# Design review: a minibinder against acylphosphatase

The binder covered a patch of bacterial acylphosphatase made up of a tryptophan-bearing loop, the largely polar face of the helix that follows it, and the tyrosine at the end of the chain. Nothing was measured in a lab: both the structures and the effect of each replacement were computed.

Target sequence: MQIKDNEGGQGGLLKALHIKVAGRVQGVWFRAGTQKAAQDLDLAGWVRNMPDGAVEIHIQGEKTSVDRLLSWCYHGSCGARVDKVDFNETEVDPLLKGFSIRY

Starting binder: MSLEEQAFEAIASFGRFMAANFPSLGPVERAIDRLVRQYKRGEKTVQQLGRALIRLVREVMKLANGRQRRQLRAIIRRFERVANA

Predicted starting complex, target first:
Amino acid sequence: MQIKDNEGGQGGLLKALHIKVAGRVQGVWFRAGTQKAAQDLDLAGWVRNMPDGAVEIHIQGEKTSVDRLLSWCYHGSCGARVDKVDFNETEVDPLLKGFSIRY
Amino acid sequence: MSLEEQAFEAIASFGRFMAANFPSLGPVERAIDRLVRQYKRGEKTVQQLGRALIRLVREVMKLANGRQRRQLRAIIRRFERVANA
């Protein structure tokens, strides 16, 4: 499926999101789940645990795939209880390759 | 690929295995986090990190079935390459 932009070409529109996930999301392999989901969707970015107990994500790539990762965050890993997902669009970081866990 | 990169790729494989097979073992995730922090603070070399992770994987193997043990042995071999470098 092709989606045109102003330049006429389609191959996937790029999108980046900053996401914060609140709830019981640390100690339940949320970061590992995020990484697997991102890798399966061919997305770049990173995920980290925040001191307040939340998980912070930067995700970038093809728009549909980014939106699918966001949808995954509402459910999370098997043991997670997701209470809130906050997100906003941000800029693509062209230096990021692959998807990593930041410790 | 550097030893550090090899170590973190193996950690990622172990985390994916744990999320799929033993999601309730949150203490293992916290142990990984502690070991990585020790390495980043310079309290451990990357080889020492690899050895500590092997011990952690072996504790999980005690709970694993035959299929899971094969996957965990492959993960151990990755950490062994780091530990013995």
């Amino acid at each position: 499926m092709q989606i045109k932009d102003n330049e006429g070409g389609q191959g996937g529109l790029l999108k980046a999101l900053h996401i914060k996930v609140a709830g019981r999301v640390q100690g339940v392999w949320f970061r590992a789940g995020t990484q697997k989901a991102a890798q399966d969707l061919d997305l770049a970015g990173w995920v980290r645990n925040m001191p307040d107990g939340a998980v912070e994500i930067h995700i970038q790539g093809e728009k549909t795939s980014v939106d699918r990762l966001l949808s995954w965050c509402y459910h999370g890993s098997c043991g997670a209880r997701v209470d809130k997902v906050d997100f906003n669009e941000t800029e693509v970081d062209p230096l990021l390759k692959g998807f990593s866990i930041r410790y | 690929m550097s030893l550090e990169e090899q170590a973190f790729e193996a950690i990622a494989s172990f985390g994916r295995f744990m999320a799929a097979n033993f999601p309730s073992l949150g203490p293992v995730e916290r142990a990984i986090d502690r070991l990585v922090r020790q390495y980043k603070r310079g309290e451990k070399t990357v080889q020492q990190l690899g050895r500590a992770l092997i011990r952690l994987v072996r504790e999980v193997m005690k709970l694993a079935n035959g299929r899971q043990r094969r996957q965990l042995r492959a993960i151990i071999r990755r950490f062994e390459r780091v530990a013995n470098a």

The 85-residue binder met this surface mainly with its first two helices. Its M18, A19, V28 and I32 gathered around target W29, while its F8 and V36 lay against target Y103. Binder E29 and D33 paired with target R31, and binder R16 reached target K36 and Q39. Each round was built on and compared with the baseline, the best design up to that point.

## 1. V36F

V36F on the binder's second helix was a probable impairment, and a large one. Phenylalanine packed against target Y103 as valine had, but binder F8 lost its contact with that tyrosine, and binder L25 lost its backbone hydrogen bond to target W29. The larger side chain may have crowded the interface.

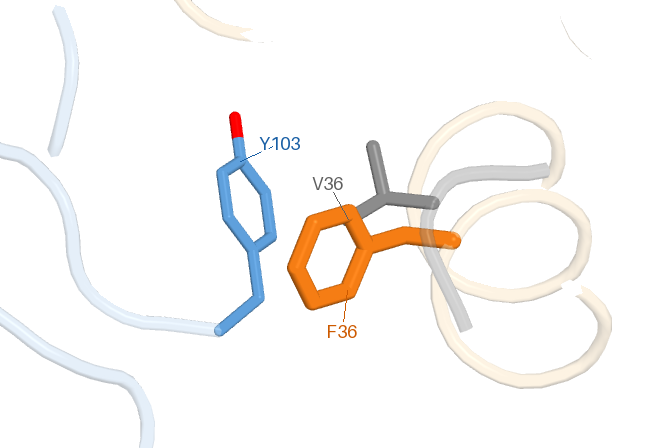
Binder V36F beside target Y103, with the old side chain gray, the new one orange and the target blue. Dashes in these pictures mark polar contacts in a single prediction; the text goes by what most predictions agree on, which may be fewer bonds.

## 2. L25Y

By the model's reckoning, L25Y made a weaker binder than the baseline. In the loop between the binder's first two helices, the L25 backbone had hydrogen-bonded to target W29. Tyrosine lost that bond and only grazed target G27 and W29, while binder E29 lost its bond to the target V28 backbone.

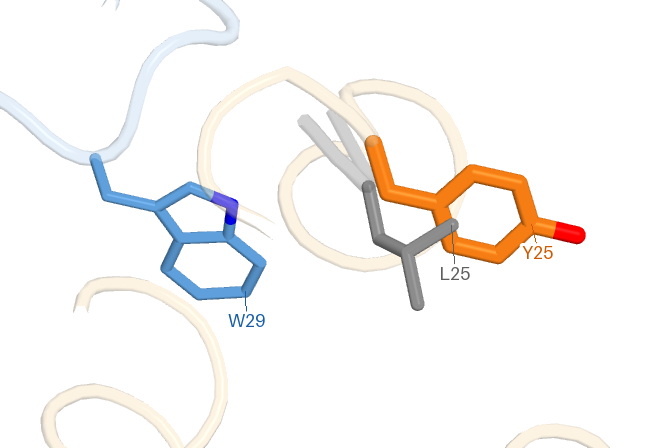
Binder L25Y beside target W29.

## 3. L25E

With L25E in place, the binder was predicted to underperform the baseline. The backbone bond to target W29 again gave way to a faint contact. Since an aromatic and an acid had the same effect, leucine may have helped to shape the loop.

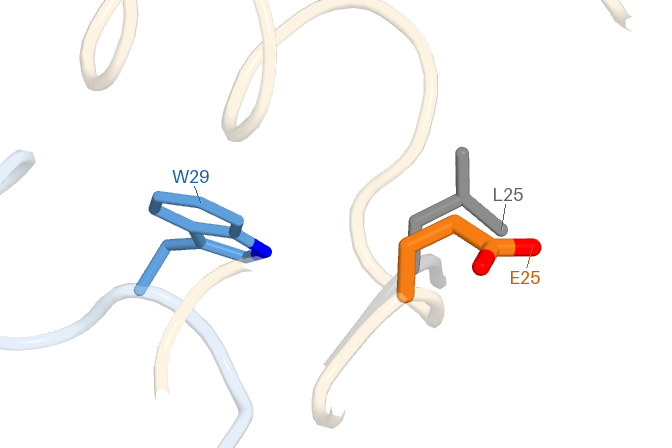
Binder L25E beside target W29.

## 4. E29L

Against the baseline, E29L lost heavily on predicted affinity. From the second helix, the glutamate had hydrogen-bonded to the backbone of target G27, V28 and W29 and formed a salt bridge with target R31. A leucine side chain can do neither, which may explain why the model could no longer place the binder reliably.

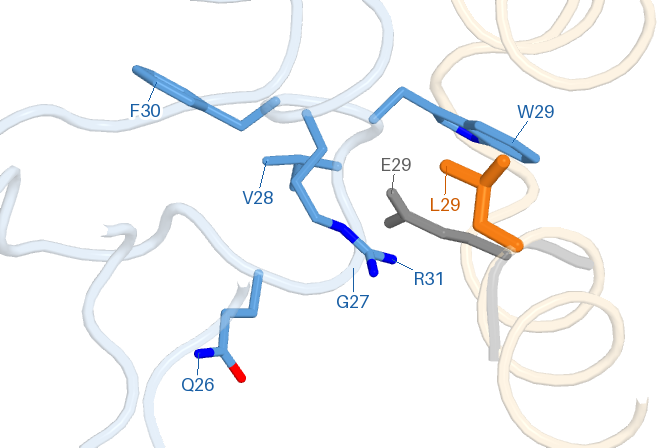
Binder E29L, overlaid on the earlier pose, near target G27, V28, W29 and R31.

## 5. G26W

In a word, the prediction for G26W was worse. Glycine, at the start of the second helix, had only brushed target G27 and W29. Tryptophan packed against target V28 and G79, binder I11 reached target Y103, and binder R16 reached target Q35. The added packing apparently did not repay the costs, which included the bond from the binder L25 backbone to target W29.

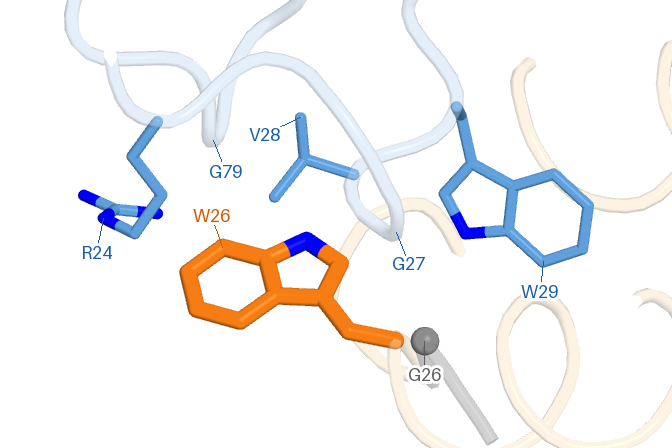
Binder G26W near target G27, V28, W29 and G79.

## 6. A19E

A19E on the first helix was probably a severe impairment. Alanine had rested against target W29, and the variant had no dependable binding arrangement. A snug, nonpolar site likely could not accommodate a longer, charged side chain.

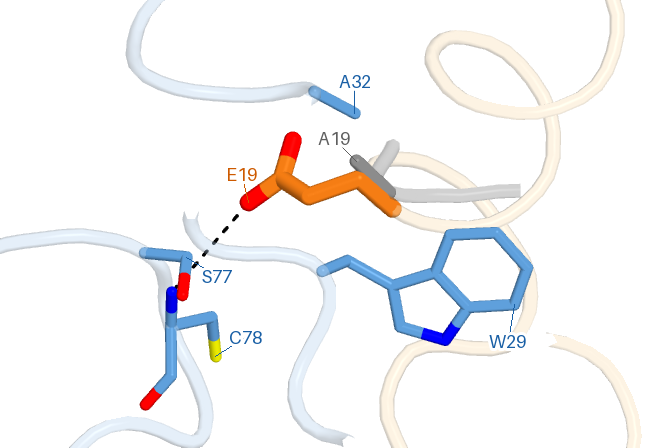
Binder A19E near target W29, A32 and C78.

## 7. R16D, P23I and E29M

The model rated the R16D, P23I and E29M variant a far weaker binder than the baseline. Binder R16 had engaged target K36 and Q39, loop residue P23 had touched target C78, and E29 had held the target's loop backbone and R31. The variant's placement was uncertain, and no single replacement could be blamed, though losing the glutamate echoed round 4.

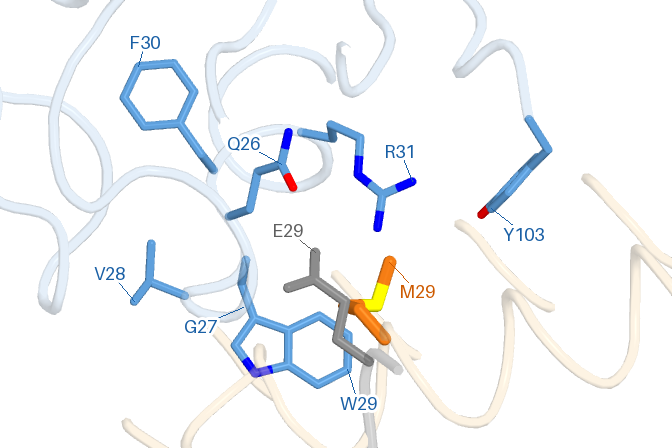
Binder E29M, overlaid on the earlier pose, near target G27, V28, W29 and R31.

## 8. G15E, E29W and M61E

With G15E, E29W and M61E in place, the binder was predicted to outperform the baseline, and all three were carried forward. On the first helix, G15 had scarcely met target W29 and A32. The new E15 packed against target W29 and Y103, hydrogen-bonded to that tyrosine and formed a salt bridge with target R31. Binder W29 kept the packing against target G27 and W29 but gave up the old glutamate's polar bonds. Position 61, on the third helix, had no lasting target contact before or after.

Elsewhere, binder I11 gained packing against target Y103, as did binder R16 against target A32 and Q35. Binder L25 and V28 lost their contacts with target W29, and binder D33 lost its salt bridge. E15 plausibly took over as the partner of target R31, making the acid at position 29 dispensable, but none of these replacements was tested alone.

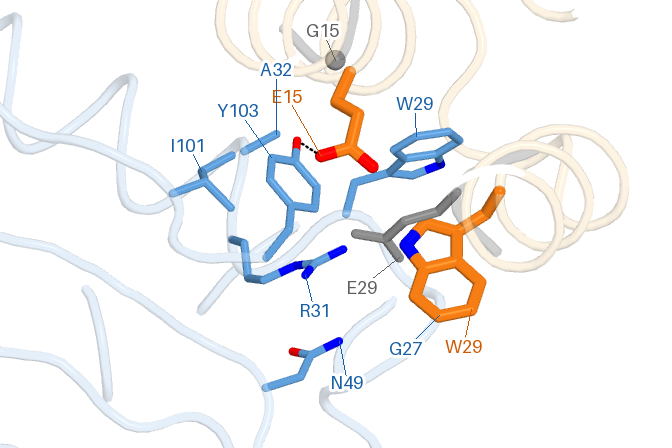
Binder E29W and G15E near target G27, W29, R31 and Y103.

## 9. E15K, P23T and K40E

Against the new baseline, the E15K, P23T and K40E variant lost badly on predicted affinity. Binder P23 had made a backbone hydrogen bond to target W29, and K40, on the second helix, had bonded to the target Y103 backbone. No trustworthy complex emerged. Lysine at position 15 may have repelled target R31, though the other changes could also have contributed.

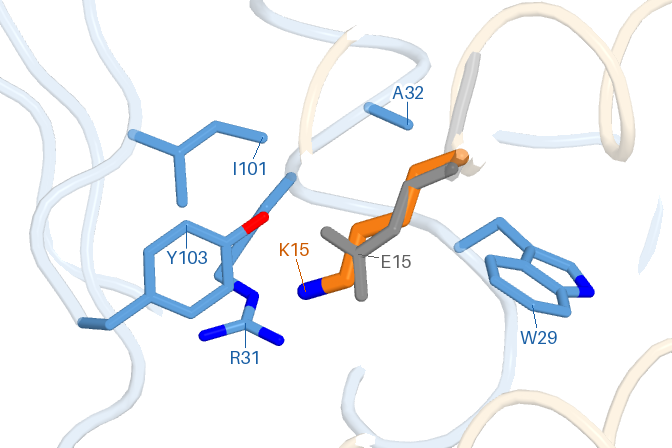
Binder E15K, overlaid on the earlier pose, near target W29, R31 and Y103.

## 10. A12L, E15F and V36L

In short, the forecast for A12L, E15F and V36L was much worse. Binder A12, on the first helix, had skimmed target Q35, I101 and Y103, and V36 by now only grazed that tyrosine. The model could not settle on a placement. Losing the E15 salt bridge and adding bulk were both plausible causes.

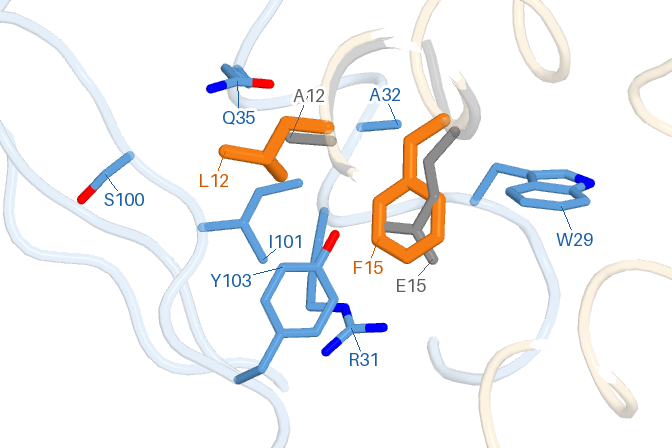
Binder E15F and A12L, overlaid on the earlier pose, near target R31, Q35, I101 and Y103.

## 11. I11R, R16K and K40R

I11R, R16K and K40R together were a probable major impairment. Binder I11 and K40 had contacted target Y103, while R16 had lain along target A32, Q35 and K36. Putting a charge at the nonpolar position 11 was the sharpest chemical change, but the variant's contacts were too uncertain to identify a cause.

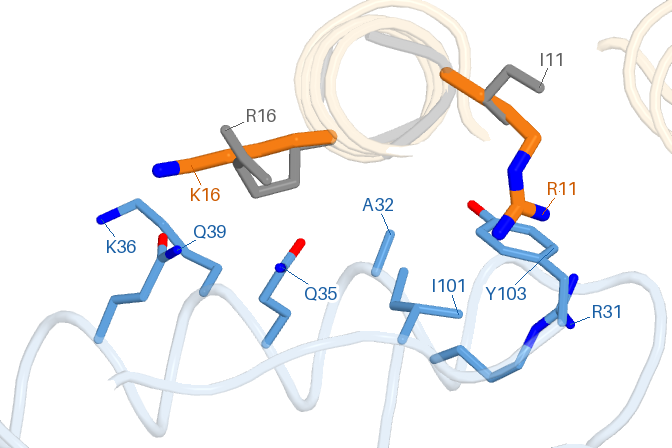
Binder R16K and I11R, overlaid on the earlier pose, near target A32, Q35, K36 and Y103.

## 12. V36F

As modelled, V36F made a far weaker binder than this baseline too. Valine had made only glancing contact with target Y103, yet phenylalanine left the binder without a reliable position. Light contact apparently did not mean there was room for a ring.

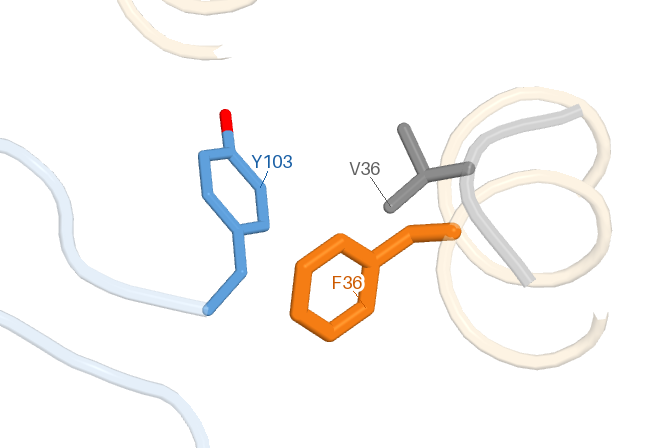
Binder V36F beside target Y103.

## 13. F8M, E15D and I32V

Carrying F8M, E15D and I32V, the binder was expected to fall far short of the baseline. Binder F8 had packed against target Y103 and I32 against target W29, and the variant could not be placed with confidence. Aspartate kept the charge of E15 but may have been too short to reach target R31, while the other replacements may have loosened the packing.

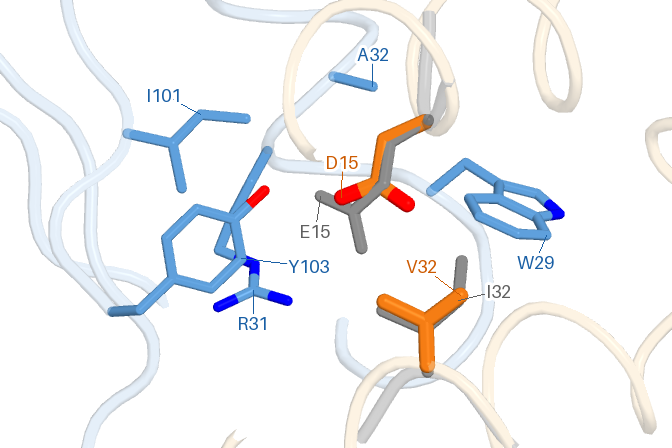
Binder E15D and I32V, overlaid on the earlier pose, near target W29, R31 and Y103.

## 14. E15L, R16Y and P23M

The E15L, R16Y and P23M variant trailed the baseline widely on computed affinity. Binder E15 had bonded to target R31 and Y103, R16 to target Q35, and the P23 backbone to target W29. No clear binding mode remained. Leaving target R31 without its acidic partner was one likely contributor.

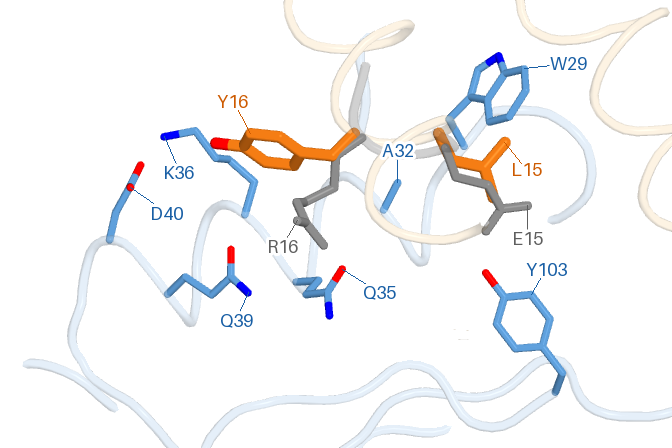
Binder R16Y and E15L, overlaid on the earlier pose, near target W29, Q35, K36 and Y103.

## 15. A12M, V36W and K40F

Put briefly, A12M, V36W and K40F were predicted to be far worse. All three binder positions had bordered target Y103, with A12 and V36 touching it lightly and K40 bonding to its backbone. The variant's position was unresolved, perhaps because it crowded the tyrosine while removing the lysine's hydrogen bond.

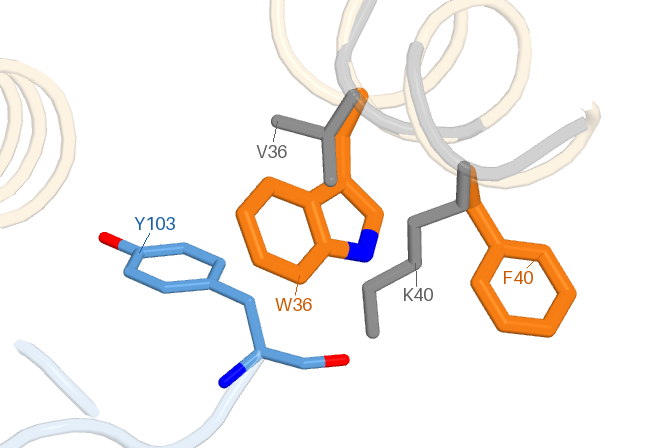
Binder K40F and V36W, overlaid on the earlier pose, beside target Y103.

## 16. F8A

F8A on the first helix was a probable impairment, and a severe one. The phenyl ring had packed against target Y103, and without it the model found no convincing fit. As the only change, it suggested that this packing was an important support.

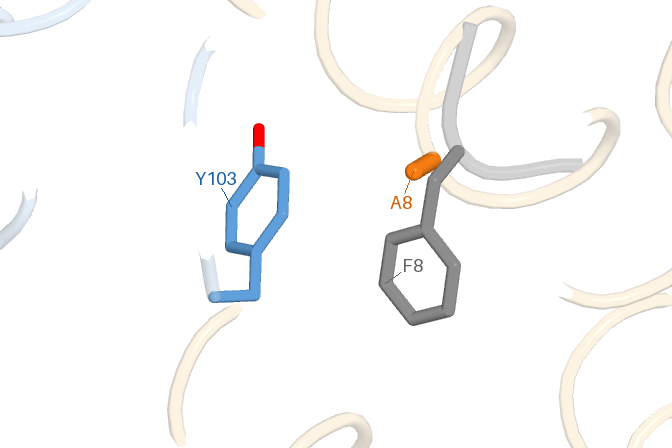
Binder F8A beside target Y103.

## 17. R16Q

By the model's reckoning, R16Q made a stronger binder than the baseline, and it was carried forward. Arginine had packed against target A32, Q35 and K36 and hydrogen-bonded to Q35. Glutamine kept the packing with target A32 and K36 and bonded to both Q35 and Q39. Its neutral amide, able to donate and accept hydrogen bonds, may have suited those glutamines while easing repulsion from target K36.

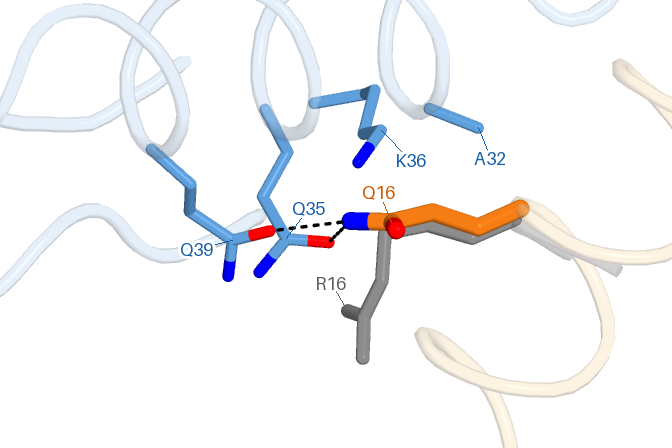
Binder R16Q near target A32, Q35, K36 and Q39.

## 18. V36F

With V36F in place, the binder was predicted to underperform the updated baseline by a wide margin. Valine's slight contact with target Y103 gave way to an uncertain complex. The same result in three backgrounds pointed to limited room at this position.

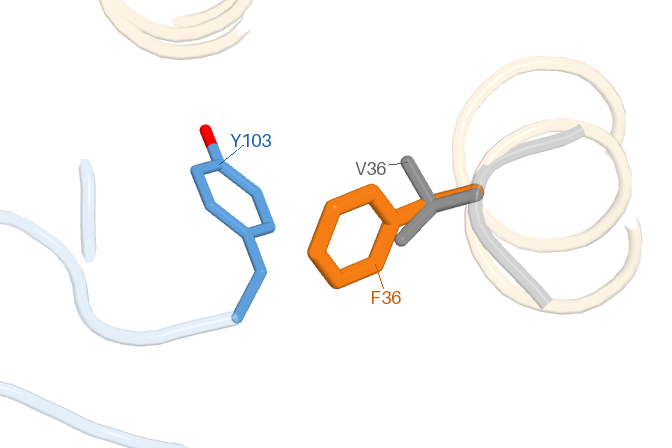
Binder V36F, overlaid on the earlier pose, beside target Y103.

## 19. F8A

Against the baseline, F8A lost heavily on predicted affinity. Removing the ring that lay against target Y103 again left no credible placement, so binder Q16 apparently could not compensate.

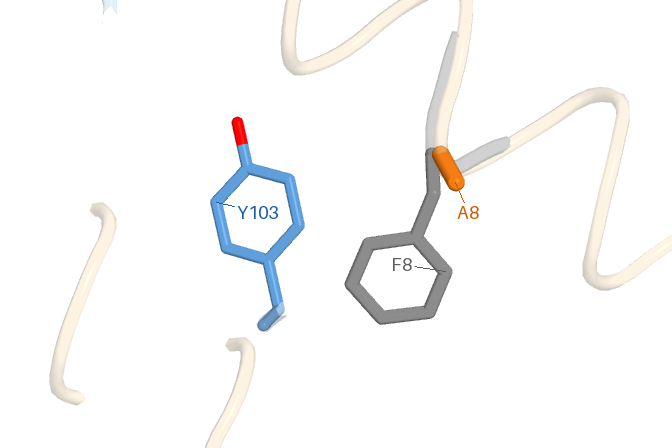
Binder F8A, overlaid on the earlier pose, beside target Y103.

## The resulting design

The best design came from round 17. It carried G15E, R16Q, E29W and M61E, was predicted to bind better than the start, and had a confidently modelled interface.

Final binder: MSLEEQAFEAIASFEQFMAANFPSLGPVWRAIDRLVRQYKRGEKTVQQLGRALIRLVREVEKLANGRQRRQLRAIIRRFERVANA

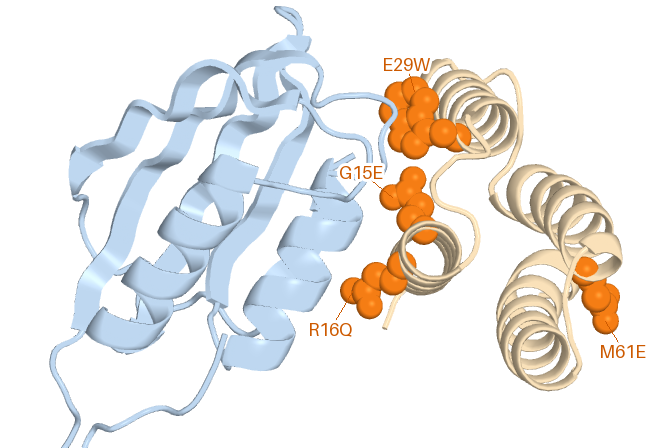
The final complex, with the target pale blue, the binder pale orange and the side chains that differ from the start as orange spheres.

## What the target wants from a binder

The predictions favored nonpolar packing around two target aromatics: binder M18, A19, W29 and I32 around target W29, and binder F8 and I11 against target Y103. They also favored a glutamate within reach of target R31, supplied first by position 29 and later by position 15. Neutral glutamine at position 16 suited the target's polar helix better than arginine, while the binder's P23 backbone and K40 added hydrogen bonds.

Single replacements argued against trimming binder F8, putting an acid at position 19, or placing large rings at positions 26 and 36. In the starting design, leucine at position 25 also beat tyrosine and glutamate. Every variant that replaced binder E15 or K40 fared far worse, though always alongside other changes, so the predictions more tentatively favored keeping both.